The target was an acyl carrier protein from Paenibacillus, a member of a family that carries growing acyl chains between enzymes. The site lay across helices and their neighbouring loops, and the binder was a nanobody.

Target sequence: MSEQLKSQLHTLVGEIIEVDDFASDAHLSEELSIDSMMLIEIVARIEQRYQVKVAEELLPQMTSVDAIYSVVSGLLSGESEAAAGASE

Starting nanobody: EVQLVESGGGLVQPGGSLRLSCAASGRTSNLYKMGWFRQAPGQEREFVALIRIHNGRTDYSDSAKGRFTISRDNAKNTVYLQMNSLKPEDTGVYFCAAKDIFALDYNYWGQGTQVTVSS

The two are predicted to dock like this:
Amino acid sequence: MSEQLKSQLHTLVGEIIEVDDFASDAHLSEELSIDSMMLIEIVARIEQRYQVKVAEELLPQMTSVDAIYSVVSGLLSGESEAAAGASE
Amino acid sequence: EVQLVESGGGLVQPGGSLRLSCAASGRTSNLYKMGWFRQAPGQEREFVALIRIHNGRTDYSDSAKGRFTISRDNAKNTVYLQMNSLKPEDTGVYFCAAKDIFALDYNYWGQGTQVTVSS
Repeated sequence: MSEQLKSQLHTLVGEIIEVDDFASDAHLSEELSIDSMMLIEIVARIEQRYQVKVAEELLPQMTSVDAIYSVVSGLLSGESEAAAGASE
Repeated sequence: EVQLVESGGGLVQPGGSLRLSCAASGRTSNLYKMGWFRQAPGQEREFVALIRIHNGRTDYSDSAKGRFTISRDNAKNTVYLQMNSLKPEDTGVYFCAAKDIFALDYNYWGQGTQVTVSS
């Protein structure tokens, strides 16, 4: 589950930024040059594929594939209330 | 870094109109929201209006709804506040603000432009 999810998220991000090979801990903005429009697209695809809602308050945390994996794992496990007290 | 420069403030009679502009420059690609806040003497800074960069959706304070319109020029990274039916209560310094998508709150602020509504 967790290895498959992280691999799926890595691929999803790579498709949007059009890069095959990048570290899962690379900072999306500072190292991979993702802008706000790209992050919004990544989130939209995640919401659609996994049928989750990513609250706006979670966006600042989504700084790498590793960080995205942590957010999405929490949403899928139903532990959304434990994620910094954010609803949704 | 992002720099914000406001313009368009001034003195106007009650019932009049003003259009404020806020030009953003620098590293603007990570901006998620831009908006306007105002501060009257002796008062806390209060929210007026915002626009989301990626889809153009707007929100307004109760005092601004129906009288003010926020808009964005997609080519120039410039945000406008059209203020109609101005009242003395609208007097204050109007600040442009912007929020990086990775920031928890508005992290870029302009110097402010004075709006004075008086007879």

Residues were numbered sequentially along each chain, not by an antibody scheme. All structures and binding outcomes were predictions drawn from computer-built interfaces, and none was measured.

On the target, the site combined nonpolar residues (Ile34, Met37, Leu39, Ile40, Leu59, Pro60) with polar ones (Ser29, Ser36, Thr63) and the acids Asp35 and Glu56. The nanobody's CDR1 hydrogen-bonded to Ser36 through its backbone and reached Glu56 with Tyr32 and Lys33. CDR2 supplied Arg52 and His54, and CDR3 supplied Ile101, Phe102 and Leu104. Each candidate was built from, and compared with, the best design so far, called the template.

Think of the first candidate, with tyrosine in place of His54 and glutamate in place of Ile101, as a large predicted downgrade to binding. His54 had rested on the target's Met37 and Ile40, and Ile101 among its Ser36, Leu39, Ile40 and Leu59. The candidate could not be placed reliably. Burying a charge among nonpolar residues was a plausible cause, although neither mutation was tested alone.

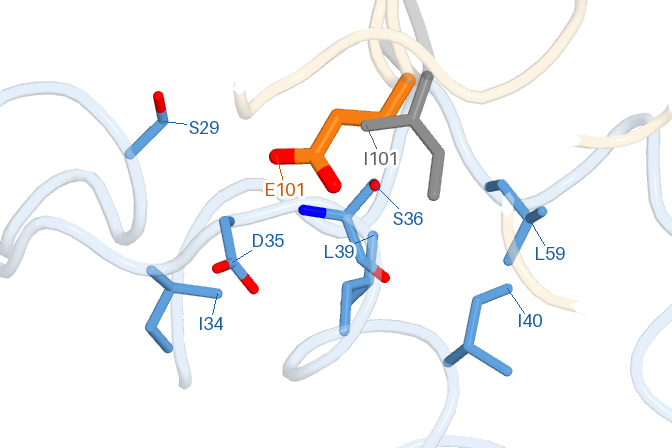
Glutamate (orange) in place of Ile101 (gray), overlaid on the template's pose, with target residues including Leu39, Ile40 and Leu59 in blue. Here and below, any dashes link polar atoms that lie close in one sampled model; the text counts only contacts that most of the models share.

Tryptophan in place of Phe102: predicted binding improved, and this candidate became the template. The larger ring kept phenylalanine's contacts with the target's Ser29, Leu39, Pro60 and Thr63, reached Ile34, and hydrogen-bonded to the backbone of Met62. Tryptophan's broader surface and ring NH, a donor that phenylalanine lacks, probably explained the gain.

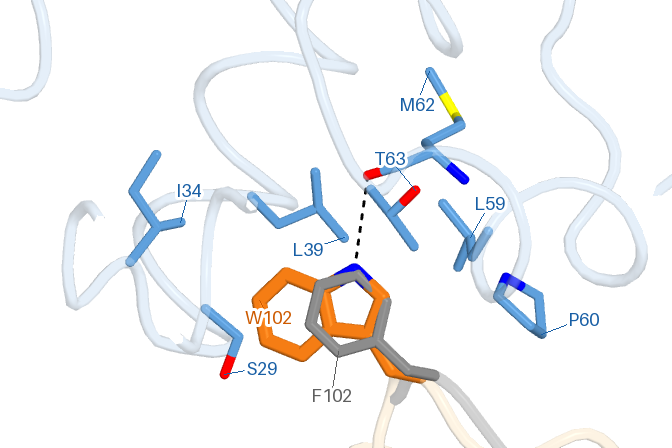
Tryptophan in place of Phe102, with the target's Ile34, Leu39, Pro60 and Met62.

With tyrosine in place of Asn30 and valine in place of Ile101, the target was expected to be bound less well than by the template. Asn30 had only grazed the target's Ser29, Ile34 and Asp35 in this template, whereas tyrosine lay against them. The shorter valine, however, lost the target's Ile40, which may have outweighed the added packing.

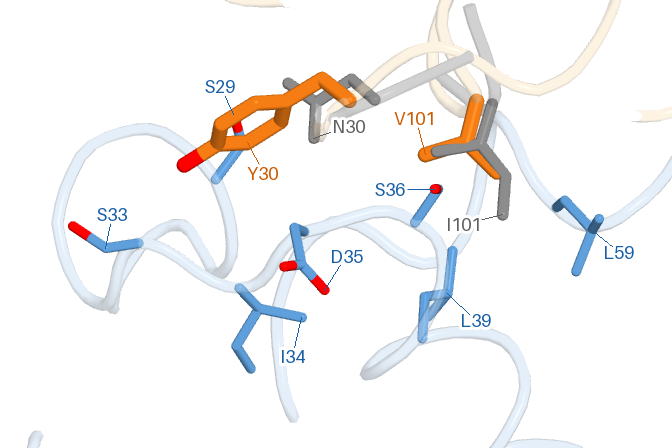
Valine in place of Ile101 and tyrosine in place of Asn30, with the target's Ser29, Asp35, Leu39 and Leu59.

Tryptophan in place of Asn30 and serine in place of Trp102 amounted to a large predicted downgrade. No dependable complex emerged. Serine was presumably too small to cover the surface under Trp102, though the new bulk at binder position 30 could also have interfered.

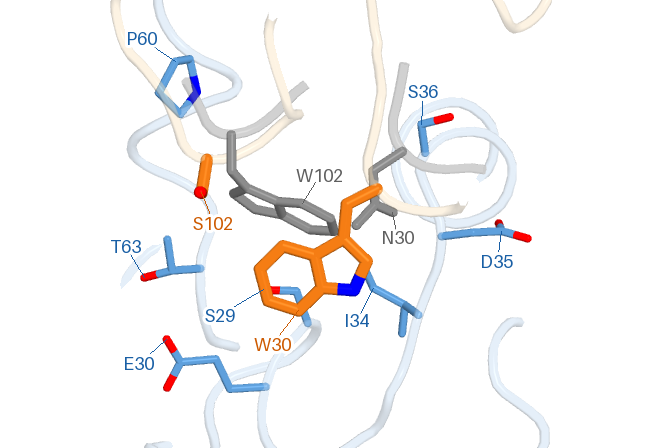
Serine in place of Trp102 and tryptophan in place of Asn30, with the target's Ser29, Ile34, Asp35 and Pro60.

Tyrosine in place of Arg52 and aspartate in place of Leu104: computed binding improved over the template, and both were carried forward. At the target's Glu56, arginine's salt bridge gave way to a hydrogen bond from tyrosine, and the binder's Tyr32 lost its own bond to that acid. Aspartate only brushed the target's Pro60, where leucine had packed. These contacts did not explain the gain, and neither mutation could be credited alone.

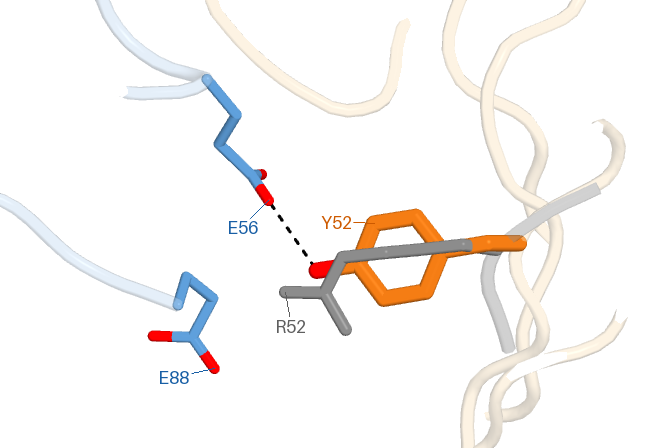
Tyrosine in place of Arg52, with the target's Glu56 and Glu88.

Following the introduction of serine in place of Asn30 and phenylalanine in place of Trp102, predicted binding fell far below the template's. Serine made just a glancing contact with the target's Ser36. Phenylalanine touched the target's Thr63 but gave up Pro60 and the bond to Met62, a likely part of the loss given tryptophan's earlier advantage.

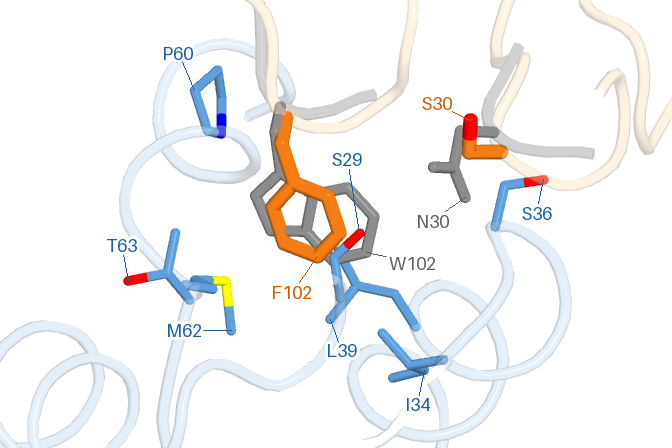
Phenylalanine in place of Trp102 and serine in place of Asn30, with the target's Ser36, Pro60, Met62 and Thr63.

Think of tyrosine in place of His54, paired with phenylalanine in place of Trp102, as a severe downgrade in modelled binding. The candidate's position on the target was too uncertain for contacts to be read. Phenylalanine could not have kept the bond to the target's Met62, and tyrosine may have fitted poorly against its Met37 and Ile40.

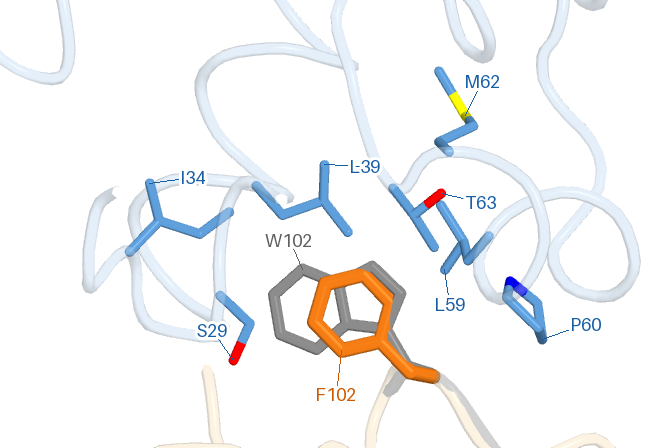
Phenylalanine in place of Trp102, with the target's Ile34, Leu39, Pro60 and Met62.

Valine in place of Leu50 and phenylalanine in place of Trp102: predicted binding deteriorated sharply. Neither residue at binder position 50 touched the target consistently. Phenylalanine lost the target's Ile34 and Met62, and the binder's Tyr52 no longer bonded to Glu56. The missing tryptophan was again a likely cause, though valine might have acted indirectly.

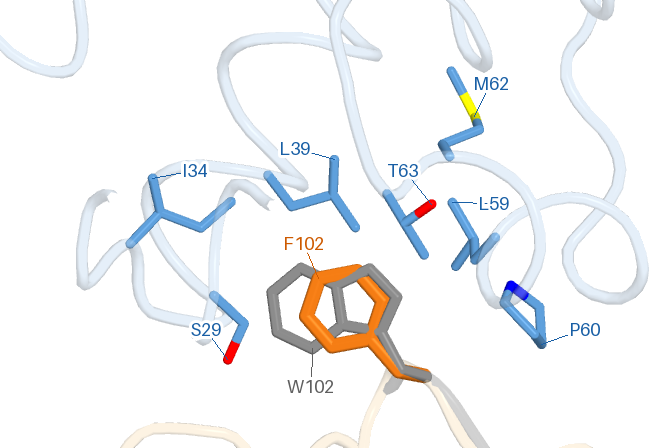
Phenylalanine in place of Trp102, with the target's Ser29, Ile34, Met62 and Thr63.

With methionine in place of Tyr32 and arginine in place of Tyr52, the target was expected to be bound far worse than by the template. Tyr32 had lain across the target's Ile40, Glu56 and Leu59, and the candidate had no trustworthy pose. Because earlier designs had accommodated Arg52, suspicion fell mainly on exchanging the flat ring of Tyr32 for a flexible chain.

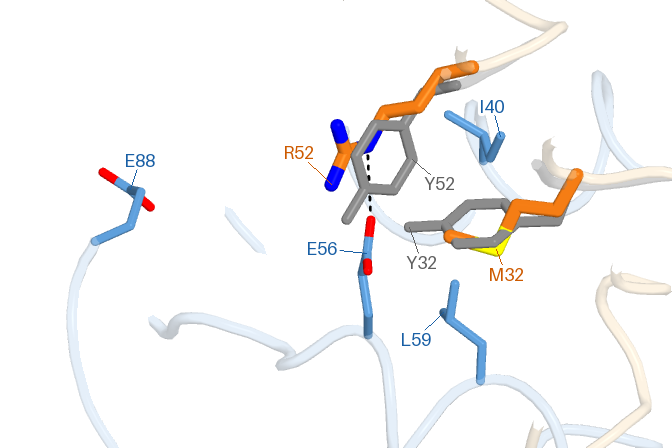
Methionine in place of Tyr32 and arginine in place of Tyr52, with the target's Ile40, Glu56 and Leu59.

Methionine in place of Ile101 was, by itself, a large predicted downgrade. Isoleucine had fitted among the target's Ser36, Leu39, Ile40 and Leu59, whereas methionine yielded no convincing arrangement. Since both are nonpolar, the result suggested that this patch selected for a compact, branched shape as well.

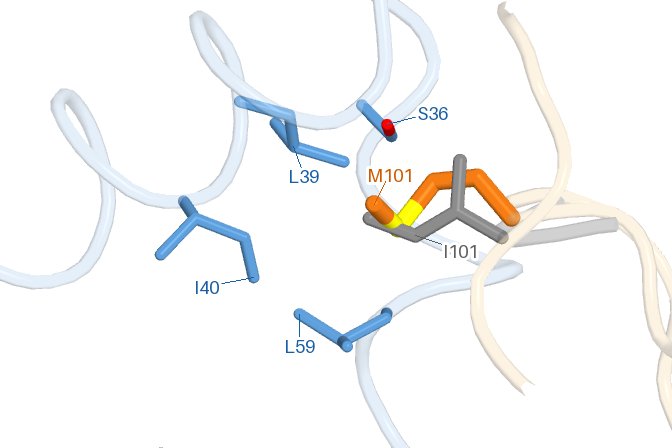
Methionine in place of Ile101, with the target's Ser36, Leu39, Ile40 and Leu59.

Arginine in place of the binder's Ser29 and histidine in place of Asn30: predicted binding improved, and both entered the template. Arginine preserved the backbone hydrogen bonds with the target's Ser36 and added packing and a salt bridge with Asp35. Where asparagine had made only light contact, histidine leaned on Asp35 and hydrogen-bonded to the target's Ser29. Engaging this previously little-used acid probably helped, but each mutation's share was unknown.

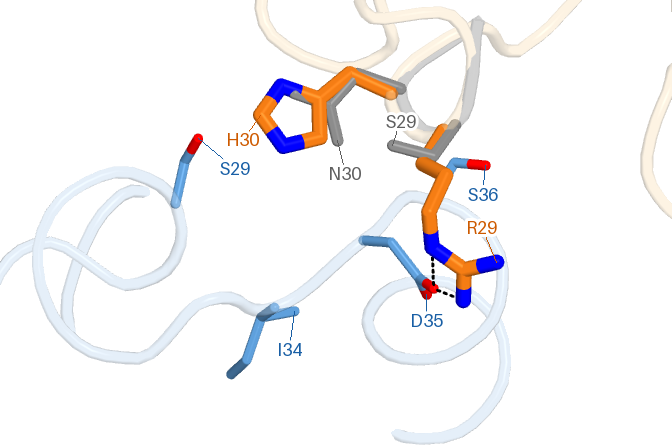
Arginine in place of the binder's Ser29 and histidine in place of Asn30, with the target's Ser29, Asp35 and Ser36.

Following the introduction of phenylalanine in place of His54 and tyrosine in place of Ala103, computed binding was weaker than the template's. Phenylalanine kept the target's Ile40 but lost Met37, and tyrosine, like alanine, scarcely reached its Pro60. The binder's Tyr52 gained packing against Glu56. The lost Met37 contact or the unproductive bulk at binder position 103 may have been responsible.

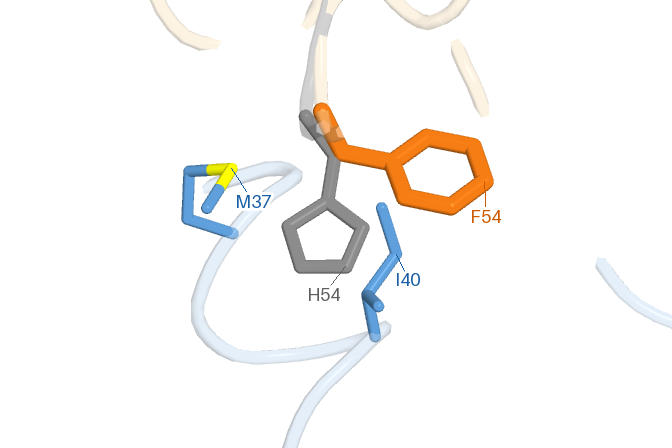
Phenylalanine in place of His54, with the target's Met37 and Ile40.

Think of leucine in place of Arg29, together with lysine in place of Trp102, as a steep predicted downgrade. The complex could not be modelled with confidence. Leucine had no charge to pair with the target's Asp35, and lysine offered a thin, charged chain where a broad ring had rested, so both could have contributed.

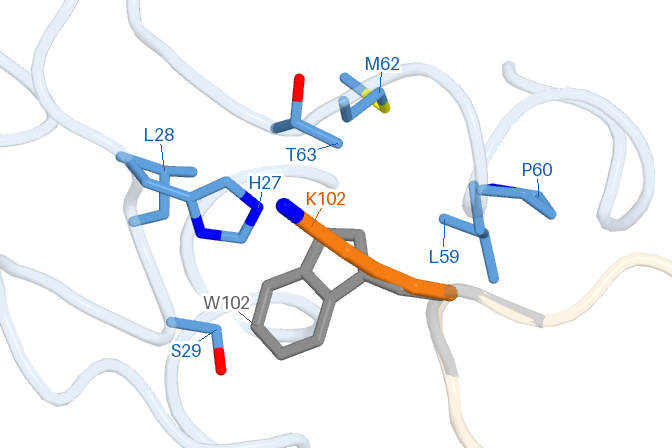
Lysine in place of Trp102, overlaid on the template's pose, with the target's Ser29, Pro60, Met62 and Thr63.

Phenylalanine in place of Tyr32 and arginine in place of Ile101: predicted binding deteriorated greatly, and no reliable pose was found. Both original residues had contacted the target's Ile40 and Leu59. Phenylalanine retained a ring, so the long, charged arginine seemed the likelier mismatch.

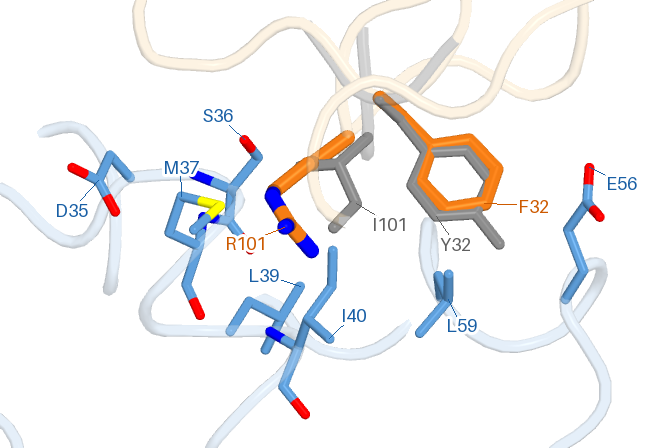
Arginine in place of Ile101 and phenylalanine in place of Tyr32, overlaid on the template's pose, with the target's Leu39, Ile40, Glu56 and Leu59.

With aspartate in place of Tyr52 and valine in place of Ile101, the target was expected to be bound much more weakly than by the template. Aspartate lost the hydrogen bond to the target's Glu56 and may have been repelled by it. Valine kept the target's Ser36 and Leu39 but missed Ile40 and Leu59, again appearing too short.

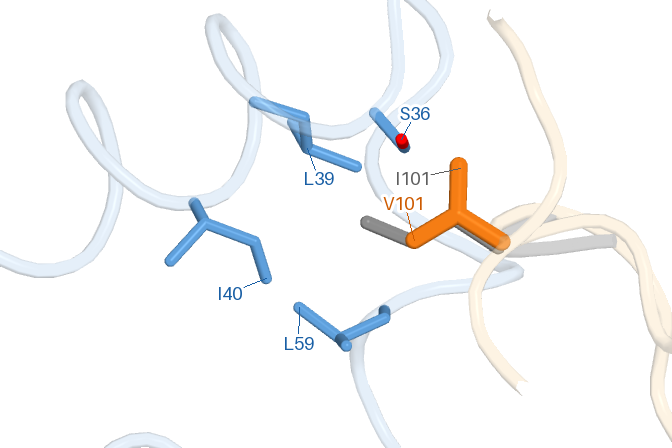
Valine in place of Ile101, with the target's Ser36, Leu39, Ile40 and Leu59.

Proline in place of Tyr32 and tyrosine in place of Ile101 amounted to a large predicted downgrade. The binding geometry was left uncertain. Proline removed an aromatic ring from the target's Ile40 and Leu59 and may have distorted CDR1, while tyrosine was probably too bulky for isoleucine's space.

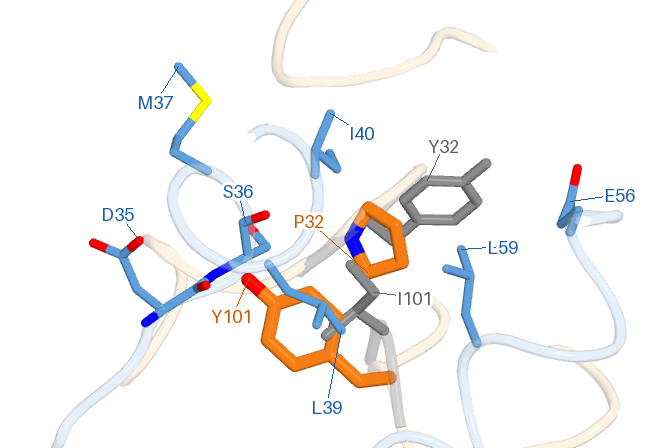
Tyrosine in place of Ile101 and proline in place of Tyr32, overlaid on the template's pose, with the target's Leu39, Ile40, Glu56 and Leu59.

The best design overall carried Arg29, His30, Tyr52, Trp102 and Asp104. Its predicted binding was far better than the starting nanobody's, and its interface was modelled with confidence.

Final sequence: EVQLVESGGGLVQPGGSLRLSCAASGRTRHLYKMGWFRQAPGQEREFVALIYIHNGRTDYSDSAKGRFTISRDNAKNTVYLQMNSLKPEDTGVYFCAAKDIWADDYNYWGQGTQVTVSS

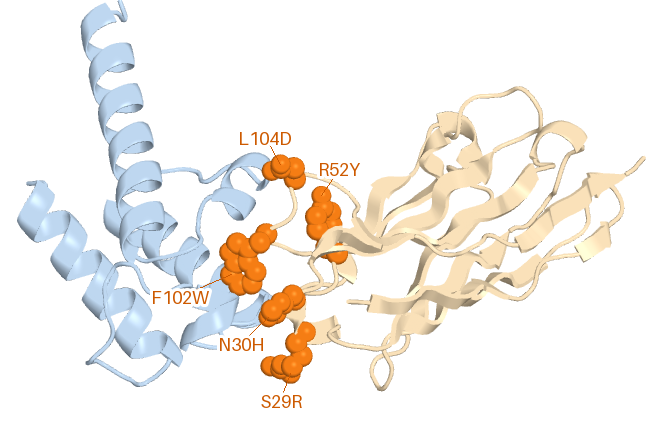
The whole final complex, with the target pale blue, the binder pale orange and side chains that differ from the start as orange spheres.

For this target, the predictions favored an interface built on two CDR3 residues: a branched isoleucine at 101 against the target's Leu39, Ile40 and Leu59, and a tryptophan at 102 that combined broad packing with a bond to its Met62 backbone. Only these positions were tested by single mutations.

With less certainty, they favored the binder's Arg29 and His30 beside the target's Asp35, the ring of Tyr32 over its Ile40 and Leu59, and His54 against its Met37. The target's Glu56 was served by a hydrogen-bond donor, Tyr52, and a positive charge, Lys33, which was never varied. The changes to avoid, by these predictions, were charge or a different size or shape at binder position 101, loss of tryptophan at 102 and, more tentatively, loss of the ring at 32 or an acid at 52.